Q: What surface does the binder cover? The target is a cupin domain-containing protein from Halobacteria: MSDEPNEAREPRESHTSRIVRPADDWTGESDDGSRWKRLAQLAGGDRLGCTLEELLPGHDPLPYHYHTANEEAMYVLDGRGTLRTPAGEAEVRAGDYVSFPVGEDGAHTVENASQTPLRYLAVSTMIEPDVVVYPDEETLCVNVGAAPGRPRGEFTLRKSFSMRDGSDV

The starting binder is a nanobody: EVQLVESGGGVVQPGGSLRLSCAASGSTGVVSAMAWYRQAPGKQRELVALIKSNGTTTSADSVKGRFTISRVNAKDTVYLQMNSLRPEDTALYYCYMKFAYDHESDDYWGQGTLVTVSS

A model of the two together, with the target as the first chain:
């Protein structure tokens, strides 16, 4: 099934409709077909992030990480996922809510090891500056001008550092 | 921005060994994948070996047992150890790195380093 946009359609104005509808375009798509729609950004939000996530089976998950300034959460809409946290691995499924607090206890990554799409809302604060810590890669990443749920722009500063010896990576 | 600098290419006899290296500068986000690709004259660029951030590796069937990809965690550096080289391994070898942050990712390619296997 394909919903190719009509070539004759005029671009939508960038005025703030506070409603994002299922038929509105996806914000992005990865090589494996997984998609996301940045609901809060599209609806004019700038402090509360909310992204509709669709992860296809076999999608490469985001690296295991936590934030130093931003709290995150997820709410599963459909399908099943495998969640890794400091407590270990757990299955998440429709109706489940998971909190990812600021700091090490909020470290997480989600993958879809099932046979059907996983759909969930990714919710966050949008505080900057923020440091994202990637324990498996022993790397930290400083971000200014971007936040969870708000992509980088012209004035974003983003710089990564190795945790092992303090050298830049 | 991020720049990839490759080294280690050259001319080697059949059966010989070479070690390619590639280092990134100006990093942003975290490296989620590093790889080596190659392109022989008149052929499509093909994956040689890939290493993910979790250490998982994959290799093309044509190089399994002969080539080993590895990385240095403290730096965004990837190596390709090439043993038992054959004339058909002659190609321009490209470093590839994927840097990710959230749903944002950027793919970077090196300029290539030439490997020639000949007597």
């Amino acid at each position: 099934m394909s919903d190719e946009p009509n070539e004759a359609r005029e671009p939508r104005e960038s005025h703030t409709s506070r409603i994002v509808r299922p038929a509105d375009d996806w914000t992005g798509e990865s090589d494996d077909g997984s998609r996301w729609k940045r609901l809060a950004q599209l609806a004019g939000g700038d402090r509360l992030g909310c992204t509709l996530e669709e992860l296809l089976p076999g999608h490469d998950p985001l690296p295991y990480h936590y934030h130093t300034a931003n709290e995150e959460a997820m709410y599963v809409l459909d399908g099943r996922g495998t969640l890794r946290t400091p407590a270990g691995e757990a299955e998440v499924r429709a109706g489940d809510y998971v909190s990812f607090p600021v700091g090490e206890d909020g470290a997480h990554t989600v993958e879809n090891a099932s046979q059907t799409p996983l759909r969930y809302l990714a919710v966050s604060t949008m505080i900057e500056p923020d440091v994202v810590v990637y324990p498996d890669e022993e790397t930290l990443c400083v971000n200014v001008g971007a936040a969870p749920g708000r992509p980088r722009g012209e004035f974003t500063l983003r710089k990564s550092f190795s945790m092992r010896d303090g050298s830049d990576v | 921005e991020v720049q990839l600098v490759e080294s280690g290419g050259g001319v080697v006899q059949p059966g010989g060994s070479l070690r390619l290296s590639c280092a990134a500068s100006g990093s942003t986000g975290v490296v989620s994948a590093m790889a080596w690709y190659r392109q022989a004259p008149g052929k499509q660029r093909e994956l040689v070996a890939l290493i993910k951030s979790n250490g998982t590796t994959t290799s093309a069937d044509s190089v399994k047992g002969r080539f080993t990809i590895s990385r240095v965690n403290a730096k965004d550096t990837v190596y390709l150890q090439m043993n038992s080289l054959r004339p058909e391994d002659t190609a321009l070898y490209y470093c590839y790195m994927k840097f990710a942050y959230d749903h944002e990712s950027d793919d970077y390619w090196g300029q290539g380093t030439l490997v020639t296997v000949s007597s």

A: It covers strands and loops where acidic side chains and arginines surround a few nonpolar and aromatic ones. All structures and outcomes here come from computation, and none is an experimental measurement. Numbering runs sequentially along each chain, not by an antibody scheme. Every replacement is in the binder, and each mutant is built on and compared with the incumbent, the best design so far.

Q: Where does the G29P, Y101F, D102Y, E104R mutant land relative to the starting design?

A: Below it, in the predictions, with no reliable pose. Originally, G29 in CDR1 makes a backbone hydrogen bond to target S160. In CDR3, Y101 rests on target V132, N143 and R158, D102 pairs with target R38, and E104 with target R152 and R158. Removing both acids and facing arginines with another arginine plausibly hurts, though the four effects cannot be separated.

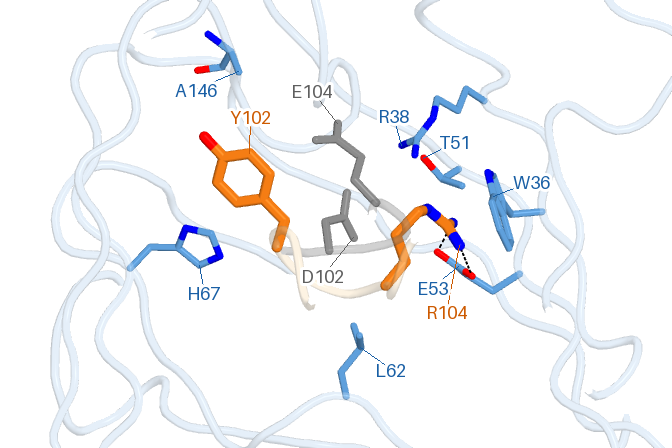
D102Y and E104R near target R38 and E53, with old side chains gray, new ones orange and target residues blue. Each close-up shows one of several predicted models, with close polar atoms joined by dashes; the discussion ignores those that don't recur across predictions.

Q: Explain what S53Y, D102N, H103F and E104W do to binding.

A: They greatly impair predicted binding, and no convincing pose emerges. S53 in CDR2 only grazes target E137, but H103 in CDR3 lies against target W36 and hydrogen-bonds to target E53. Phenylalanine cannot make that bond, and the salt bridges of binder D102 and E104 go too, so the loop probably loses its polar anchors.

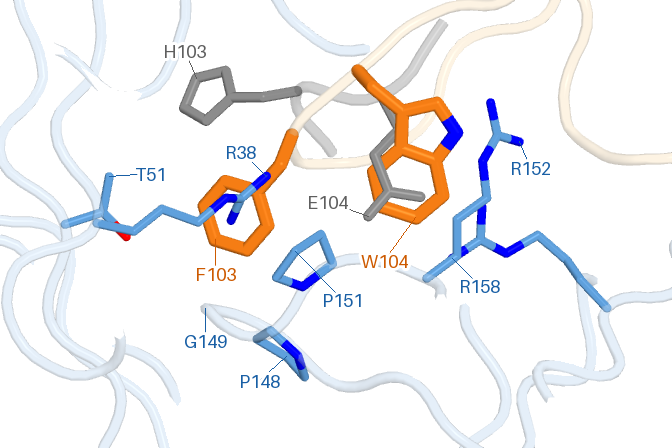
H103F and E104W laid onto the earlier pose, near target R38, R152 and R158.

Q: Do V30P and K52R improve binding to the target?

A: No, they are predicted to be roughly neutral. In CDR1, P30 keeps valine's contacts with target Y134 and E137 but loses P63. In CDR2, R52 leans on target P61 instead of pairing with target D60 as the lysine does. The binder shifts: its K98 takes over D60 and its Y101 reaches target C141, while its G29 hydrogen bond and D102 salt bridge disappear. Gains and losses seem to cancel.

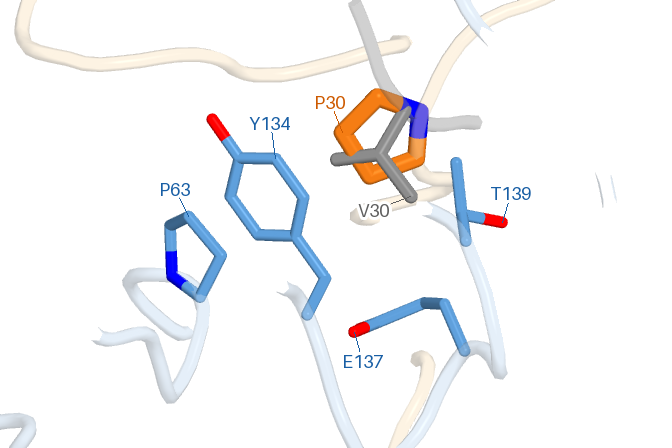
V30P with target P63, Y134, E137 and T139.

Q: Where does G29A land relative to the incumbent?

A: It is predicted to fall below it, without a dependable pose. Just one methyl group is added where the binder's backbone bonds to target S160. That suggests tight space, or a loop conformation that favors glycine.

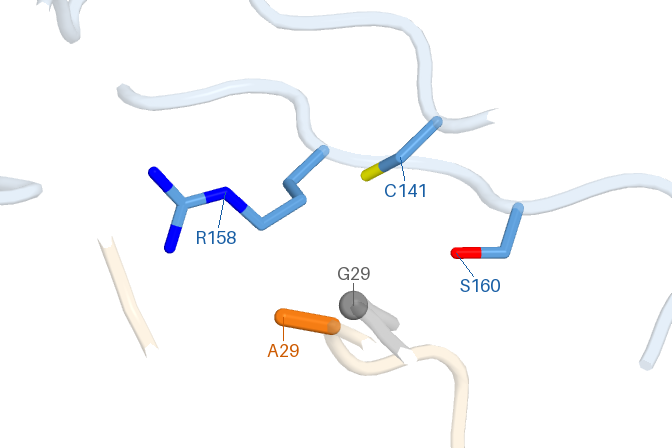
G29A with target C141, R158 and S160.

Q: Explain what K98E and D106P in CDR3 do to binding.

A: Computed binding suffers badly, and the binder's placement becomes uncertain. K98 lightly touches target D31, so glutamate would bring like charges together. Proline removes D106's salt bridge to target R152 and constrains the backbone. Either could be responsible.

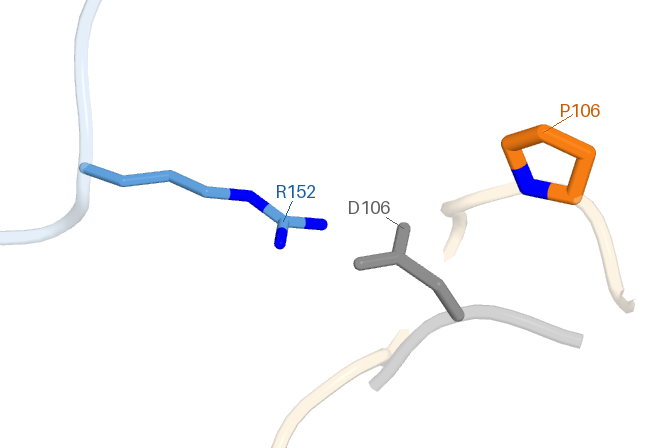
D106P laid onto the earlier pose, beside target R152.

Q: Do G29Y and E104A improve binding?

A: No, predicted binding is worse, with no trustworthy pose. Tyrosine adds bulk by target S160, where even alanine is unfavorable. Shortening binder E104 also removes its salt bridges to target R152 and R158 and its hydrogen bond to the R152 backbone.

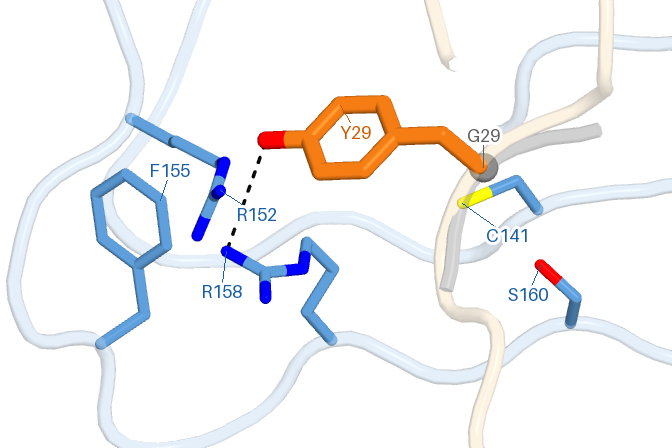
G29Y near target C141, R158 and S160.

Q: Where does the Y101E, E104W mutant land?

A: Below the incumbent, by prediction, and its pose is unresolved. The binder loses the ring that lies on target V132, N143 and R158, along with the acid that pairs with target R152 and R158. A new acid three positions earlier apparently does not compensate.

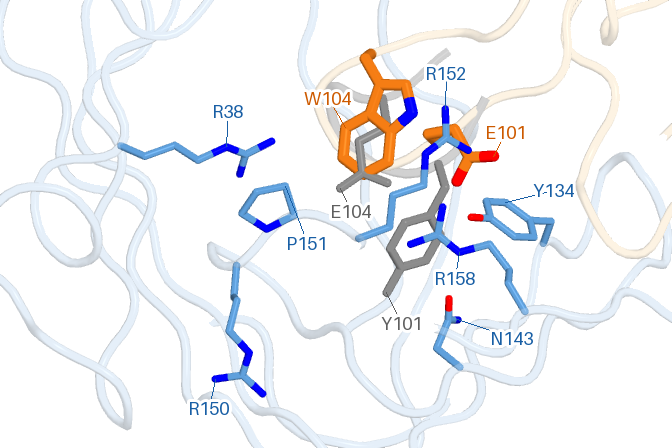
Y101E and E104W laid onto the earlier pose, near target N143, R152 and R158.

Q: Explain what S27K in CDR1 does to binding.

A: It leaves modelled binding about unchanged. Serine brushes target K159, S160 and V169. Lysine lies against target T139 and S160, hydrogen-bonding to the first and making a backbone-to-backbone bond with the second. These added contacts do not explain the flat result, and the starting design remains the incumbent.

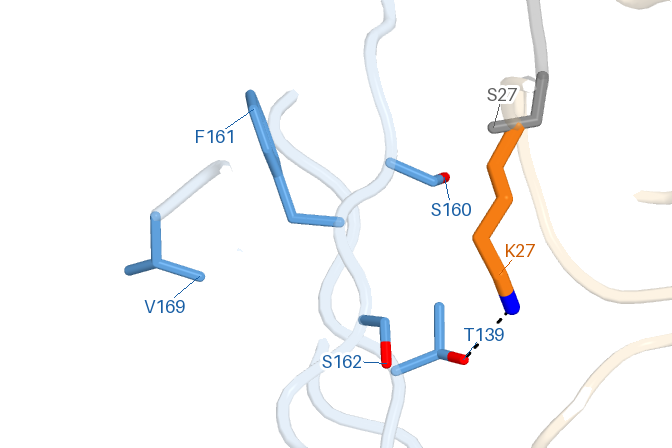
S27K near target T139, S160 and F161.

Q: Do S27G, V30P, V31I and K52R improve binding?

A: Yes, in the predictions, and this mutant becomes the incumbent. In CDR1, G27 has no lasting contact, P30 keeps only target Y134, and I31 just reaches target E137, where valine has no steady partner. Binder R52 preserves the salt bridge to target D60. The pose shifts, so binder T28 settles on target S160 and F161 and framework D76 pairs with target R164, while the binder's G29 hydrogen bond and D102 salt bridge are lost. Since V30P and K52R are neutral as a pair, S27G, V31I or both appear necessary, perhaps by reshaping CDR1.

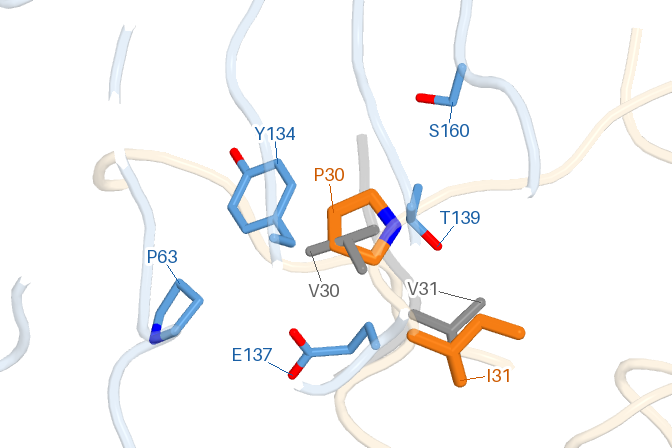
V30P and V31I near target P63, Y134 and E137.

Q: Where does the A100K, D102G mutant land relative to this incumbent?

A: Above it in predicted binding, so both CDR3 replacements carry forward. A100 hardly reaches target P63, whereas lysine stretches along target L62 and hydrogen-bonds to the backbone of target D60. Binder D102 by now sits near the like-charged target E53; glycine removes that likely repulsion and only skims L62. With another shift, binder T28 bonds to target T139, P30 regains target P63 and R52 bonds to the target G58 backbone, while binder D106 leaves target R152. Either replacement could supply the gain.

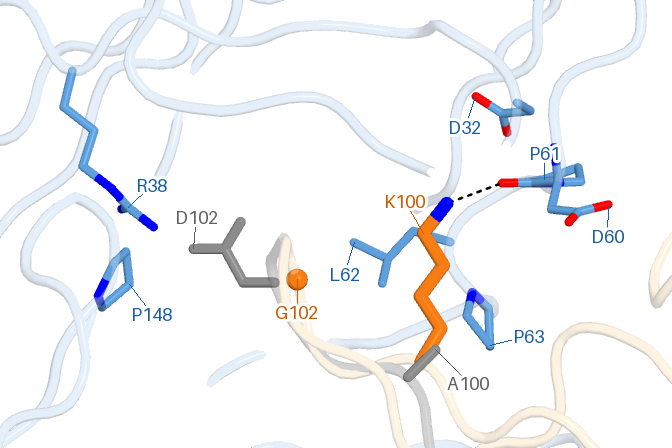
A100K and D102G near target D60, L62 and P63.

Q: Explain what A33T in CDR1 does to binding.

A: It enhances predicted binding and joins the incumbent. Alanine has no stable contact, while threonine's hydroxyl hydrogen-bonds to target D60. Framework N73 also comes to rest on target E137. This single replacement suggests that a small hydrogen-bond donor suits the spot beside the aspartate.

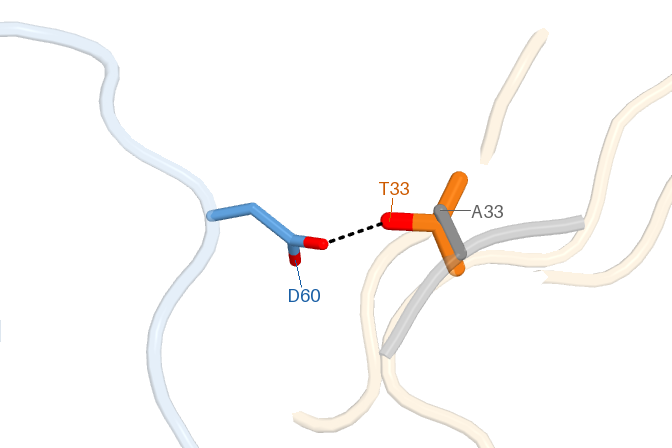
A33T beside target D60.

Q: Do I31T, T33E, R52Y and N54D improve binding?

A: No, they make predicted binding far worse and leave no credible pose. I31 is only lightly engaged, at target P63 and E137. But T33 and R52 both hold target D60, and N54 in CDR2 hydrogen-bonds to target E111. Removing the arginine and placing acids opposite both target acids probably turns attraction into repulsion.

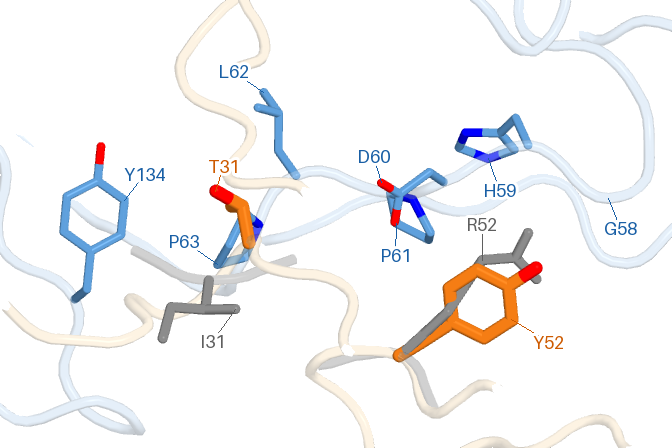
R52Y and I31T laid onto the earlier pose, near target G58, D60 and P63.

Q: Where does the P30T, H103F mutant land?

A: Far below the incumbent in the modelling, with its placement undetermined. Threonine replaces the proline ring that sits on target P63 and Y134. Phenylalanine might still cover target W36, but cannot reproduce histidine's hydrogen bonds to target R38 and E53. Both mutants containing H103F fare very poorly, although neither isolates it.

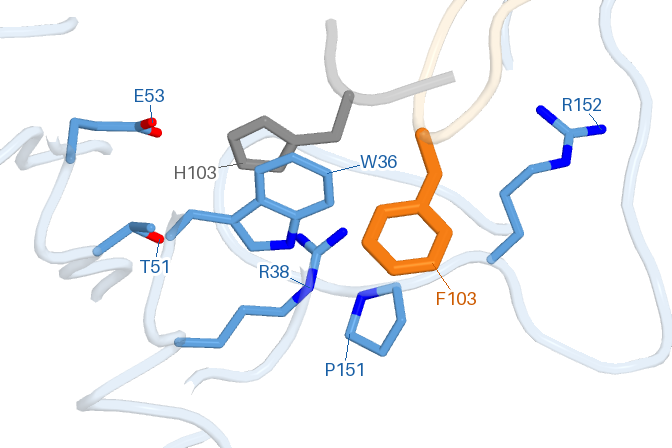
H103F laid onto the earlier pose, near target W36, R38 and E53.

Q: Explain what G29W does to binding.

A: It impairs computed binding. Glycine now only brushes target T139 and S160, and tryptophan finds no lasting partner. The binder shifts: its I31 gains target Y134, E137 and T139, but its T28 loses target F161 and its P30 loses target P63 and Y134. Glycine seems to matter by letting its neighbors sit well.

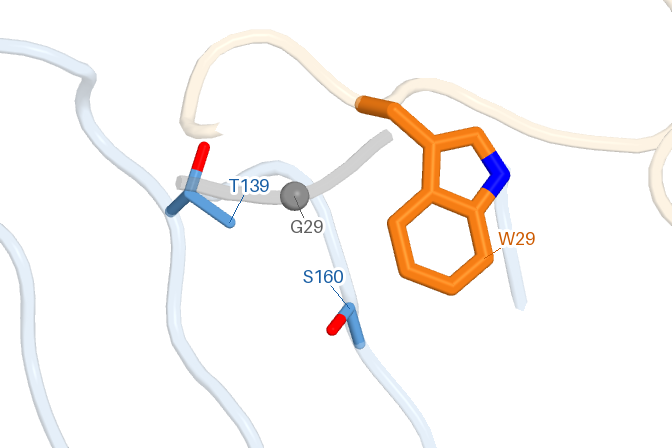
G29W with target T139 and S160.

Q: Do G29F, T33S, K100R and Y101E improve binding?

A: No, the prediction is weaker binding. R100 adds a salt bridge to target D60 and a bond to the target P61 backbone. E101 trades tyrosine's packing on target C141 and R158 for a salt bridge to R158 and a hydrogen bond to target N143. However, S33 scarcely reaches D60, and F29 has no steady contact. The pose moves, bringing binder P30 and I31 onto target E137 but pulling T28 off target S160 and F161, and P30 off target P63. The resemblance to G29W suggests that CDR1 disruption outweighs the new bonds.

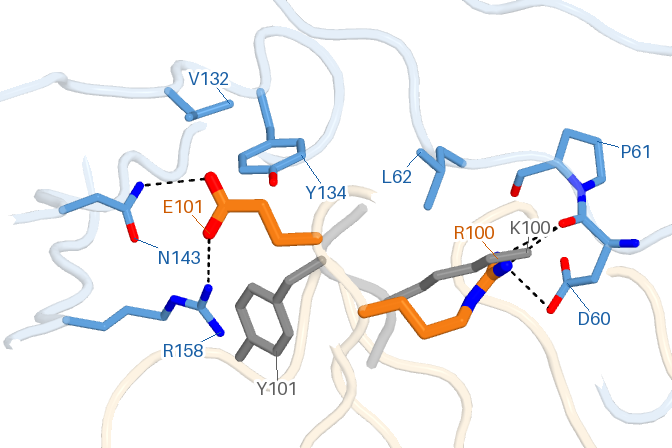
K100R and Y101E near target D60, N143 and R158.

Q: Where does the T28Y, P30W, S53W, K100F mutant land?

A: It is predicted to land below the incumbent, in a different pose. Y28 leaves target S160, F161 and S162 for A146 and P151. W30 spreads over target Y134, E137, T139 and C141, and W53 moves from target P63 to E137. F100 covers target L62 and P63 and makes a backbone bond to target Y134, but lacks lysine's bond to the D60 backbone. The large rings find surface, apparently at the expense of a better fit.

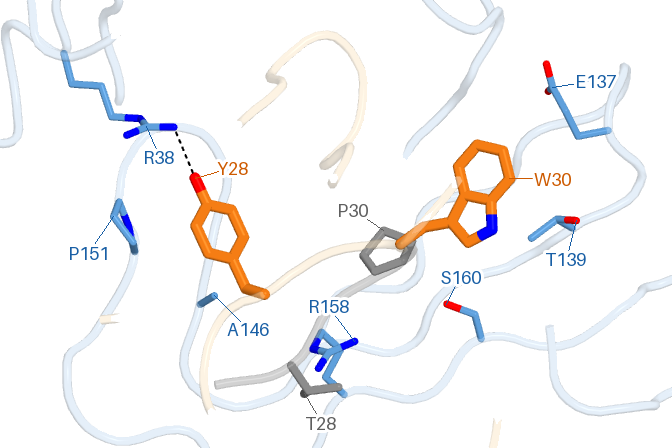
T28Y and P30W near target E137, T139 and P151, with the old binder laid onto the new pose.

Q: Explain what D106N does to binding.

A: Predicted binding stays about the same, and the incumbent stands. The aspartate now pairs with target R158, while asparagine makes no steady contact. That bridge seems dispensable, perhaps because binder E104 also engages R158.

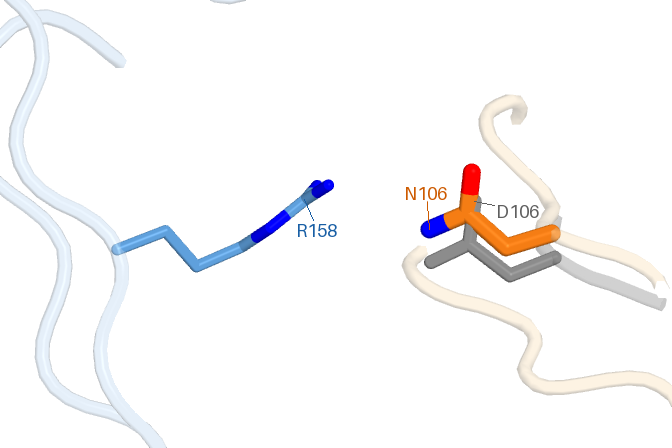
D106N beside target R158.

Q: Which design comes out best overall?

A: The one carrying S27G, V30P, V31I, A33T, K52R, A100K and D102G. It has a confidently modelled interface and is predicted to bind far better than the start: EVQLVESGGGVVQPGGSLRLSCAASGGTGPISTMAWYRQAPGKQRELVALIRSNGTTTSADSVKGRFTISRVNAKDTVYLQMNSLRPEDTALYYCYMKFKYGHESDDYWGQGTLVTVSS

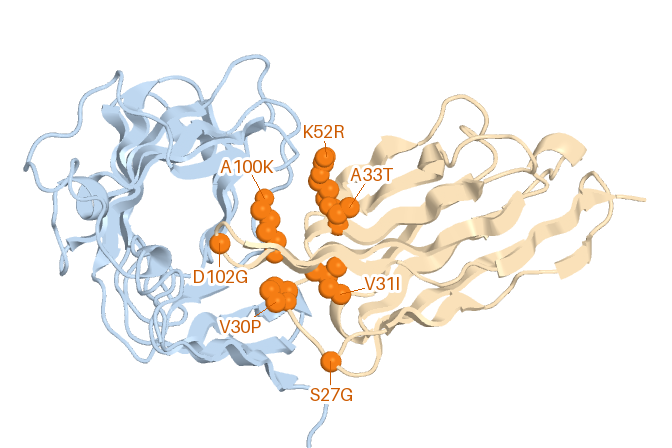
The final complex, with the target pale blue, the binder pale orange and side chains that differ from the start as orange spheres.

Q: What does this target want from a binder?

A: The predictions favor hydrogen-bond donors and positive charge around target D60. Binder S32 and T33 offer hydroxyls, R52 a salt bridge, and K100 a bond to the backbone while lying along target L62. Nearby, binder N54 bonds to target E111, and K98 pairs with target D31.

In CDR1 they favor compact residues: T28 against target S160 to S162, P30 on target P63 and Y134, and glycine at 29. In CDR3 they favor Y101's ring on target C141 and R158, a polar ring at 103 for target W36, R38 and E53, and an acid at 104 for target R152 and R158. Most of these preferences rest on grouped replacements; A33T and glycine 29 have the most direct support.

They disfavor enlarging binder position 29, placing acids opposite the target's acids, and trading polar anchors for bulky aromatics. Extra contacts alone, as with S27K, need not raise predicted affinity.